# Designing a minibinder against a SecDF P1 head subdomain protein

This site asks a binder to cover exposed greasy side chains while satisfying the charges and backbone groups around them. The target is a SecDF P1 head subdomain-containing protein from Psychrobacter, possibly just one domain of it.

Target sequence: MKRTISLTIVCFLALTACTGANSLQASTDCRNVSPYDEIANDGIYLIDSTVHEQTENTAVVVGDPLVKYGDIESVELYPDEDNQLSIYFTIDFETGIKLSGITQRHISEYMALVLDNRIVNVSQIQAAINTSFILSRFNSNQEAEQIYSKIKCNIK

Starting binder, 67 residues: NDDDVEGYLYLEEDVDEDGNKIYIVEGDLKRKDEDGNDEYFEMEQPMSEDKLKKLVKKYPNIKPILQ

Backbone model:
Amino acid sequence: MKRTISLTIVCFLALTACTGANSLQASTDCRNVSPYDEIANDGIYLIDSTVHEQTENTAVVVGDPLVKYGDIESVELYPDEDNQLSIYFTIDFETGIKLSGITQRHISEYMALVLDNRIVNVSQIQAAINTSFILSRFNSNQEAEQIYSKIKCNIK
Amino acid sequence: NDDDVEGYLYLEEDVDEDGNKIYIVEGDLKRKDEDGNDEYFEMEQPMSEDKLKKLVKKYPNIKPILQ
Repeated sequence: MKRTISLTIVCFLALTACTGANSLQASTDCRNVSPYDEIANDGIYLIDSTVHEQTENTAVVVGDPLVKYGDIESVELYPDEDNQLSIYFTIDFETGIKLSGITQRHISEYMALVLDNRIVNVSQIQAAINTSFILSRFNSNQEAEQIYSKIKCNIK
Repeated sequence: NDDDVEGYLYLEEDVDEDGNKIYIVEGDLKRKDEDGNDEYFEMEQPMSEDKLKKLVKKYPNIKPILQ
């Protein structure tokens, strides 16, 4: 009568999922990827919490960007257990200081990733975040790859 | 206000892929929130020496500690 503990804890080392495949993503061809528009308002924004639906088509961004694309230090593509791509971000330490305070005060609210003046991802703030975080639930793996390539090729 | 951040940065020296000196930075920091309460937070990020110098200059109440 001892079958209740058959759970093999599947790896809490999400970062080890990058072993062996990292070099393939680093070979992205940047010649076909446009630069950031430095005048554009691209980046990560807080979403107006009074909007009833928090989708890419209905969300309204508020305020200045919490993260400008120039503050991003690295991105990596990260497949989840269902082979849906996520993007792992690391950002500048000073920007992380600001992001931690804002996200701690807005837990349960939403953030938008804005690229080329369009909201391309909406994610819920489930805990305070600072210098690293994952964005998930892109519309498709192909779109996630395109967003990743755009950001990766513009990291300075 | 983000400019009122204070606390400690624990620094470990390291070298990046190109041989440039960097620091692995662990921050134990606090600020006042909008209600005037202390808000504590922890952070970890590698950074270049130049970025570290700029950060410490901007936040005079952050104290770097080399380990």

The target presents helical Phe93 and Ile97 among charged Glu94 and Lys98, with Glu73 and Ile91 on strands and Asn130 and Thr131 in a loop. All structures and outcomes here are computed, and none comes from an assay. Each round makes substitutions in the template, the best binder so far.

## The binder's helix, third strand and loops

Round 1 makes K58D in the binder's helix, where Lys58 forms a salt bridge with target Glu94 but lies near target Lys98. The substitution is predicted to be helpful and enters the template. Asp58 packs against Glu94 despite their like charges, while binder Lys54 takes over the bridge and binder Arg31 reaches target Gly101. Relief of the repulsion from Lys98 may contribute.

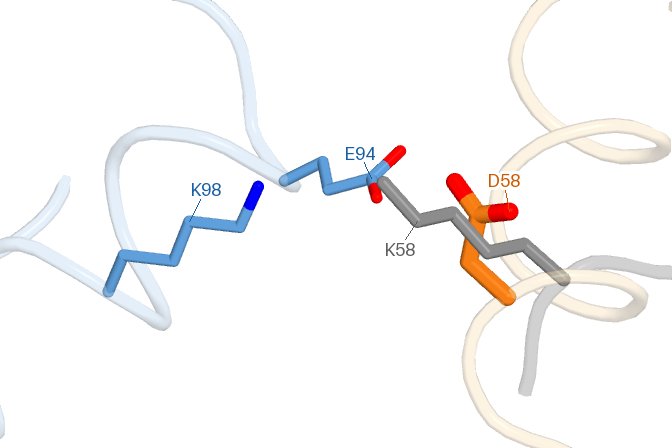
K58D beside target Glu94 and Lys98, with the old side chain gray, the new one orange and target residues blue. Only one of the repeated predictions is pictured each time, with dashes for its possible hydrogen bonds; the description keeps to bonds found in a majority of the models.

Round 2 combines Q45N/P46R/L66E. On the third strand, Gln45 hydrogen-bonds to target Glu73 and the Ile91 backbone and rests on Phe93 and Thr131, while binder Pro46 grazes Glu73. Binder Leu66, on the fourth strand, has no lasting contact. The variant scores above the template and replaces it. Asn45 keeps both hydrogen bonds but leaves Phe93, and the other positions gain nothing, so the contacts do not explain the improvement.

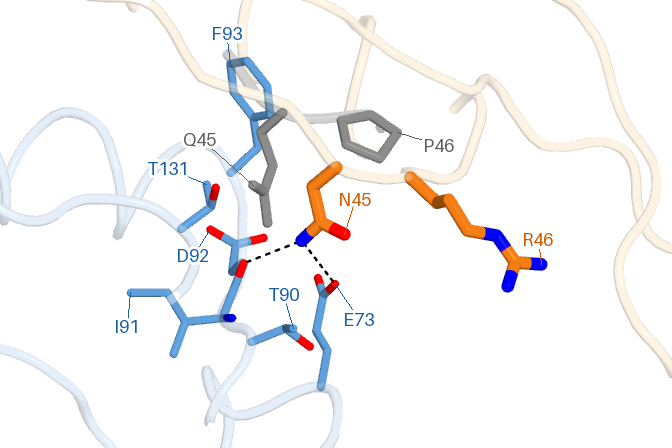
Q45N and P46R near target Glu73, Ile91, Phe93 and Thr131.

Round 3 tries D2E/Y59Q/I62V. In the binder's loops, Asp2 touches target Lys98 and pairs with Arg105, and Tyr59 covers target Glu94 and Ile97. Binder Ile62, on the fourth strand, brushes Ile97. This is expected to be a much weaker binder. Glu2 keeps the salt bridge, but Gln59 hardly reaches Glu94 and Val62 loses contact. Uncovering Ile97 is a plausible cause, though no substitution is isolated.

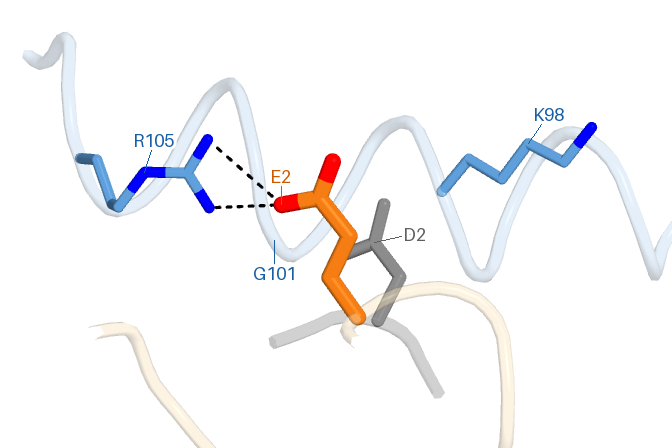
D2E with target Lys98, Gly101 and Arg105.

## The binder's second and third strands

Round 4 introduces R31E/D38Y/R46H. Second-strand Arg31 hydrogen-bonds to target Ser100 and lies against Ser100 and Gly101. Binder Asp38 makes no stable contact, and binder Arg46 skims target Glu73. The set is predicted to be very damaging, and no reliable binding mode emerges. Arg31 has the most to lose, making its charge reversal the likeliest suspect.

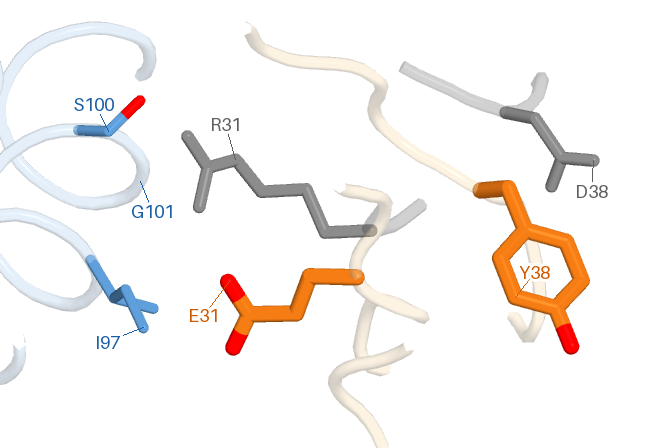
R31E and D38Y with target Ile97, Ser100 and Gly101.

Round 5 makes M43A on the third strand, where Met43 spans target Phe93, Gly96, Ile97 and Asn130. The result scores far below the template. Ala43 reaches only Phe93, and binder Asn45 and Asp58 also lose packing. A methyl group probably leaves this hydrophobic space underfilled.

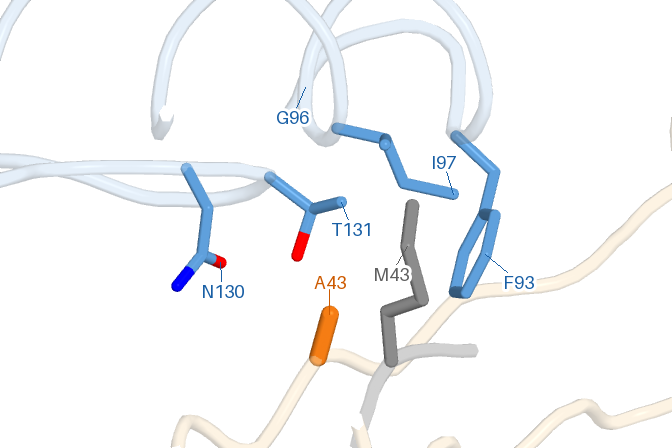
M43A among target Phe93, Gly96, Ile97, Asn130 and Thr131.

Round 6 tests E39R on the same strand, where Glu39 leans on target Gln104. It is predicted to be advantageous and is carried forward. Arg39 has no persistent contact, but binder Arg31 trades packing on target Ser100 for a hydrogen bond to the Ile97 backbone. The benefit may be indirect, through that adjustment or a less negative binder surface.

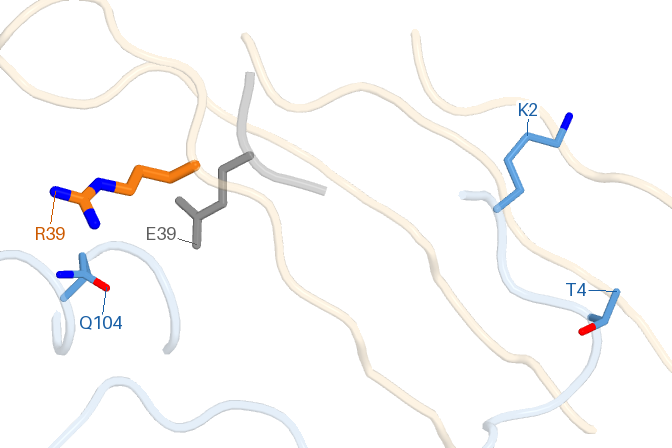
E39R with target Lys2, Thr4 and Gln104.

Round 7 makes N45K, replacing the amide that hydrogen-bonds to target Glu73 and the Ile91 backbone and touches Thr131. A weaker binder is expected. Lys45 forms a salt bridge with Glu73 and packs on Phe93 and Thr131, but the backbone bond is gone. An ion pair apparently cannot replace the amide's two hydrogen bonds.

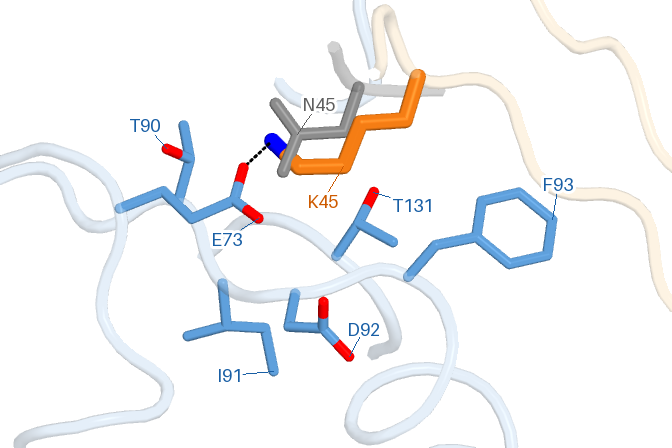
N45K near target Glu73, Ile91, Phe93 and Thr131.

## Around the target's Phe93

Round 8 combines M43F/N45M/D58R. Binder Met43 covers target Phe93, Gly96, Ile97 and Asn130, binder Asn45 bonds to Glu73 and Ile91, and binder Asp58 sits against Glu94. The combination is predicted to be severely harmful, and the complex cannot be modelled with confidence. A bulky ring, a lost amide and a positive charge restored near target Lys98 could each contribute.

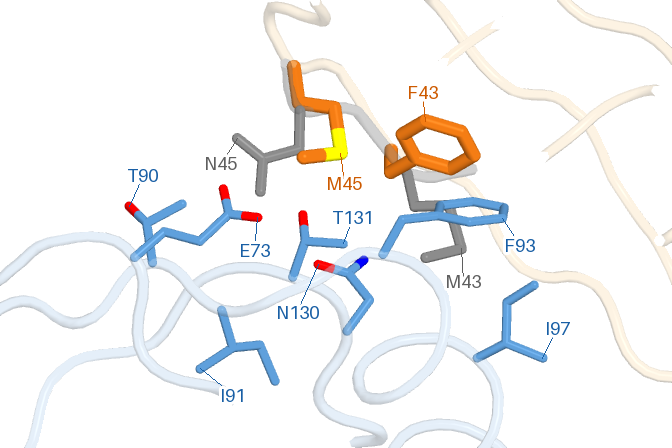
N45M and M43F with target Glu73, Ile91, Phe93, Ile97 and Asn130.

Round 9 makes L55S in the binder's helix, where Leu55 contacts target Phe93 and Glu94. It scores well below the template, by a large margin. Ser55 keeps only Phe93 and the binder shifts: its Val25 leaves Phe93, its Leu29 leaves Ile97, and its Asn45 loses the bond to Glu73. Leucine's bulk seems to set how the whole binder sits.

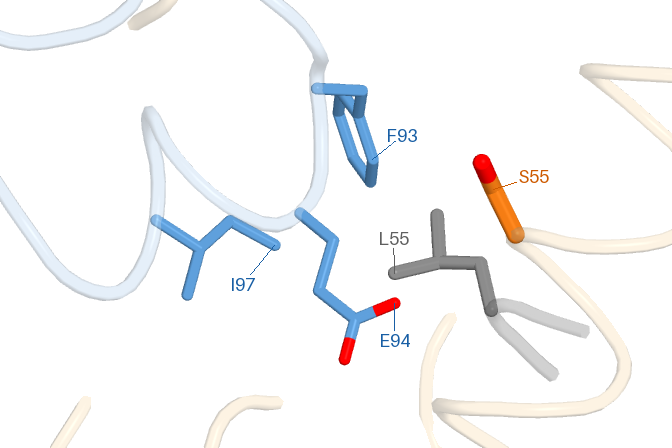
L55S beside target Phe93, Glu94 and Ile97.

Round 10 tries V25F on the second strand, where Val25 touches target Phe93. The substitution is predicted to be highly damaging, leaving no trustworthy placement of the binder. There is probably no room for another ring here.

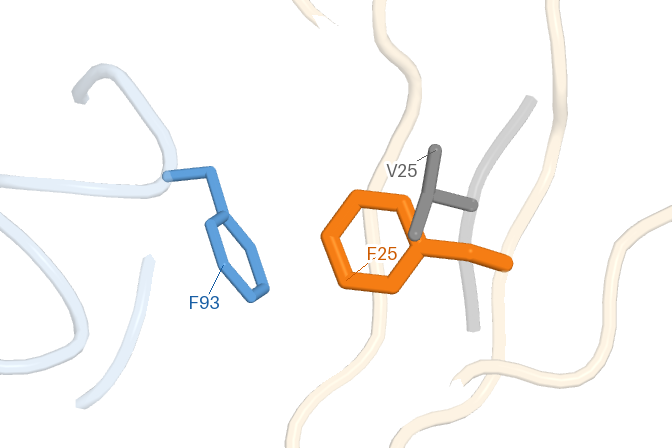
V25F next to target Phe93.

Round 11 makes E26L at the next position, where Glu26 has no regular target contact. It is predicted to be harmless, with no real gain, and the template stays. Leu26 finds no partner either, which suggests this side chain lies outside the interface.

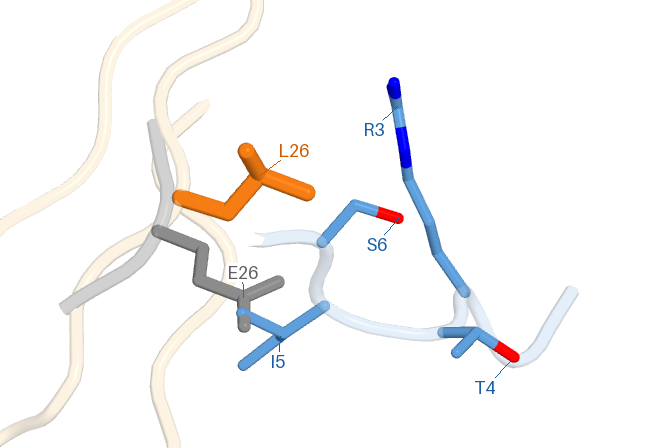
E26L with target Arg3, Thr4, Ile5 and Ser6.

Round 12 tests E26Q, taking the charge off the same non-contacting glutamate. The variant scores level with the template and is not kept. Gln26 also stays clear of the target, so the charge appears to matter little.

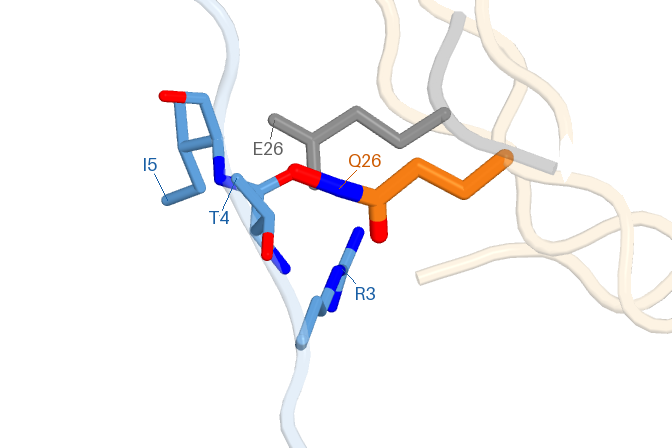
E26Q with target Arg3, Thr4 and Ile5.

## Along the target's helix

Round 13 makes M43L, replacing the methionine that lies across target Phe93, Gly96, Ile97 and Asn130. This is expected to be a weaker binder. Leu43 trades Gly96 for Thr131, and binder Asn45 and Asp58 lose packing, as they do with alanine. Leucine restores bulk, but methionine's unbranched, flexible chain may fit better over the glycine.

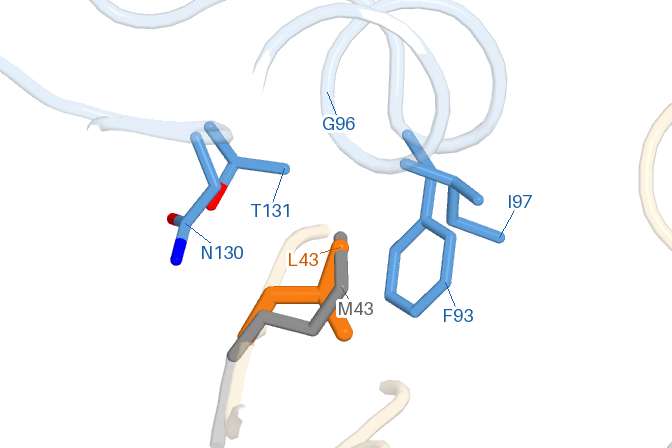
M43L among target Phe93, Gly96, Ile97, Asn130 and Thr131.

Round 14 introduces D2F/Y10F/Y59N. Binder Asp2 now only grazes target Ile97 and Lys98, first-strand Tyr10 has no firm contact, and binder Tyr59 covers Glu94 and Ile97. The set is predicted to be harmful. Phe2 packs on target Glu94, Ile97 and Lys98, but Asn59 and Phe10 make no lasting contact. The salt bridges from binder Lys51 to Glu73 and from binder Lys54 to Glu94 also disappear. The new ring may only partly make up for these losses.

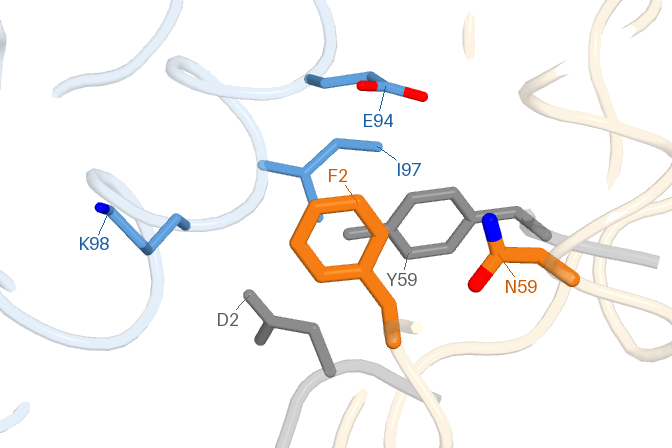
D2F and Y59N with target Glu94, Ile97 and Lys98.

Round 15 combines M43F/L55Y/Q67K. Binder Met43 and Leu55 both press on target Phe93, with Met43 extending to Ile97 and Leu55 to Glu94, while the binder's terminal Gln67 is free. The variant scores far below the template and yields no credible complex. Two added rings probably crowd Phe93, although neither is tested alone.

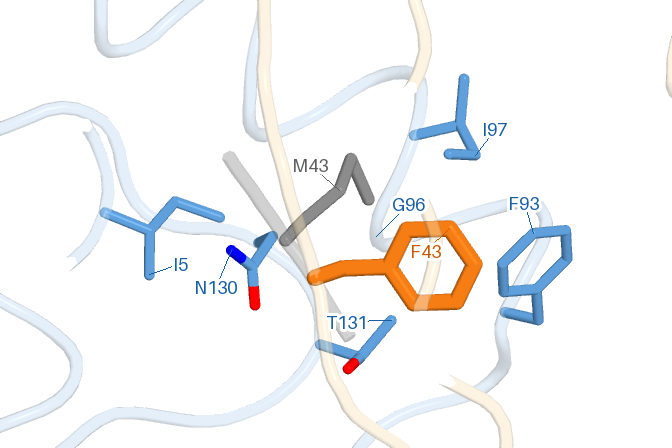
M43F near target Phe93, Gly96, Ile97 and Asn130.

## The faces of the binder's sheet

Round 16 makes D28N on the second strand, where Asp28 has no consistent target contact. It is predicted to be tolerated, without improvement, so the template is unchanged. Asn28 is equally unengaged, suggesting that this charge is dispensable.

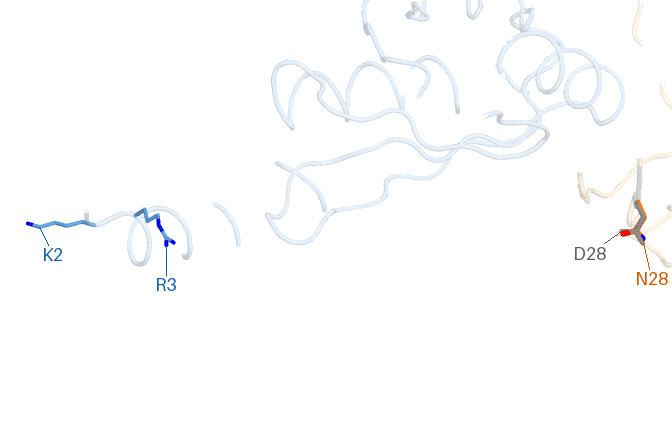
D28N with target Lys2 and Arg3.

Round 17 tries E26P, again replacing the second-strand glutamate that makes no steady contact. A far weaker binder is expected, with no dependable docking. Since leucine and glutamine are tolerated, the likely cause is the backbone. Proline lacks an amide hydrogen and could distort the strand carrying binder Val25, Leu29 and Arg31.

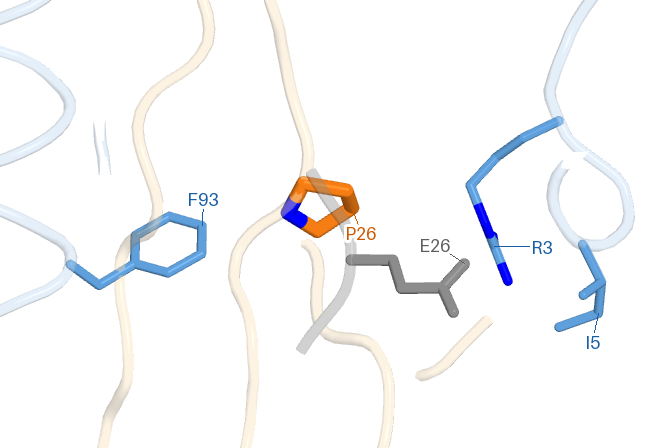
E26P laid onto the template's pose, with target Arg3, Ile5 and Phe93.

Round 18 makes N45V, where Asn45 bonds to target Glu73 and the Ile91 backbone and rests on Thr131. The substitution is predicted to be strongly damaging. Val45 touches only Phe93, and binder Val25, Leu55 and Asp58 each lose a contact. Valine supplies neither hydrogen bond, which may be why it fares worse than lysine, which still engages Glu73.

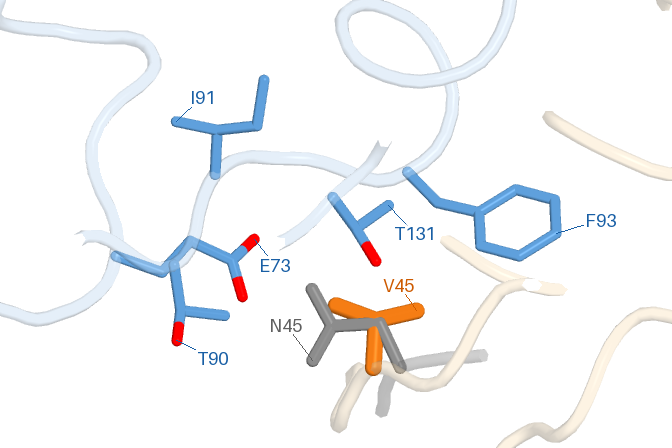
N45V near target Glu73, Ile91, Phe93 and Thr131.

Round 19 tests F41L on the third strand, where Phe41 lies against target Ser100. It scores below the template. Leu41 keeps that contact, and only binder Asp58's packing on target Glu94 is lost. The contacts offer little explanation, though the ring may give broader coverage.

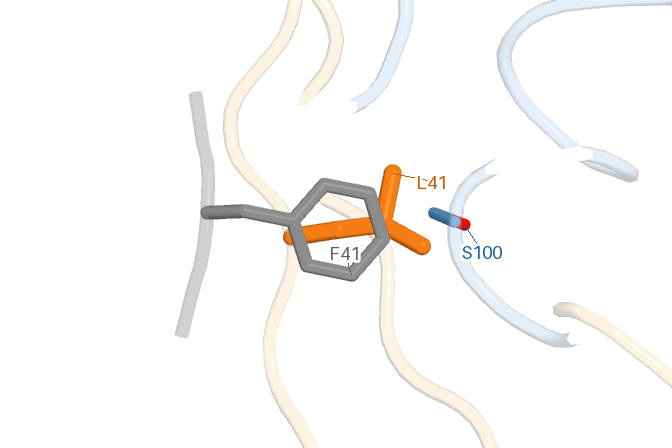
F41L beside target Ser100.

## The overall design

The best design is the round 6 template, carrying E39R/Q45N/P46R/K58D/L66E. It is expected to be a much stronger binder than the start, and its interface is modelled with confidence.

Final sequence: NDDDVEGYLYLEEDVDEDGNKIYIVEGDLKRKDEDGNDRYFEMENRMSEDKLKKLVKDYPNIKPIEQ

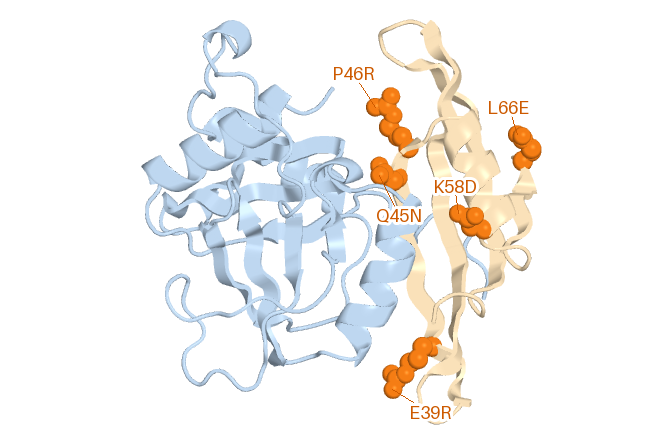
The whole final complex, target pale blue and binder pale orange, with side chains that differ from the start as orange spheres.

## What this target wants

The predictions favor closely fitted hydrophobic cover for target Phe93 and Ile97. Binder Met43, Leu55 and Val25 are each preferred to the replacements tried, supported by binder Val5, Leu9, Leu29 and Met47. They also favor a ring at binder position 41 and probably at 59, which changes only alongside other positions.

Around that patch, the models favor an amide at binder position 45 that bonds to target Glu73 and the Ile91 backbone. Binder Glu42 and Glu44 make backbone hydrogen bonds to target Asn130 and Thr131, and binder Arg31 bonds to Ser100 and the Ile97 backbone. Binder Lys51 and Lys54 meet the target's acidic Glu73, Asp92 and Glu94. Aspartate is preferred to lysine at binder position 58, and arginine to glutamate at 39, though neither forms a salt bridge with the target.

The predictions argue against shrinking binder positions 43 or 55, crowding target Phe93 with new rings, or removing the amide at 45. Binder positions 26 and 28 accept some variation, but proline at 26 is best avoided.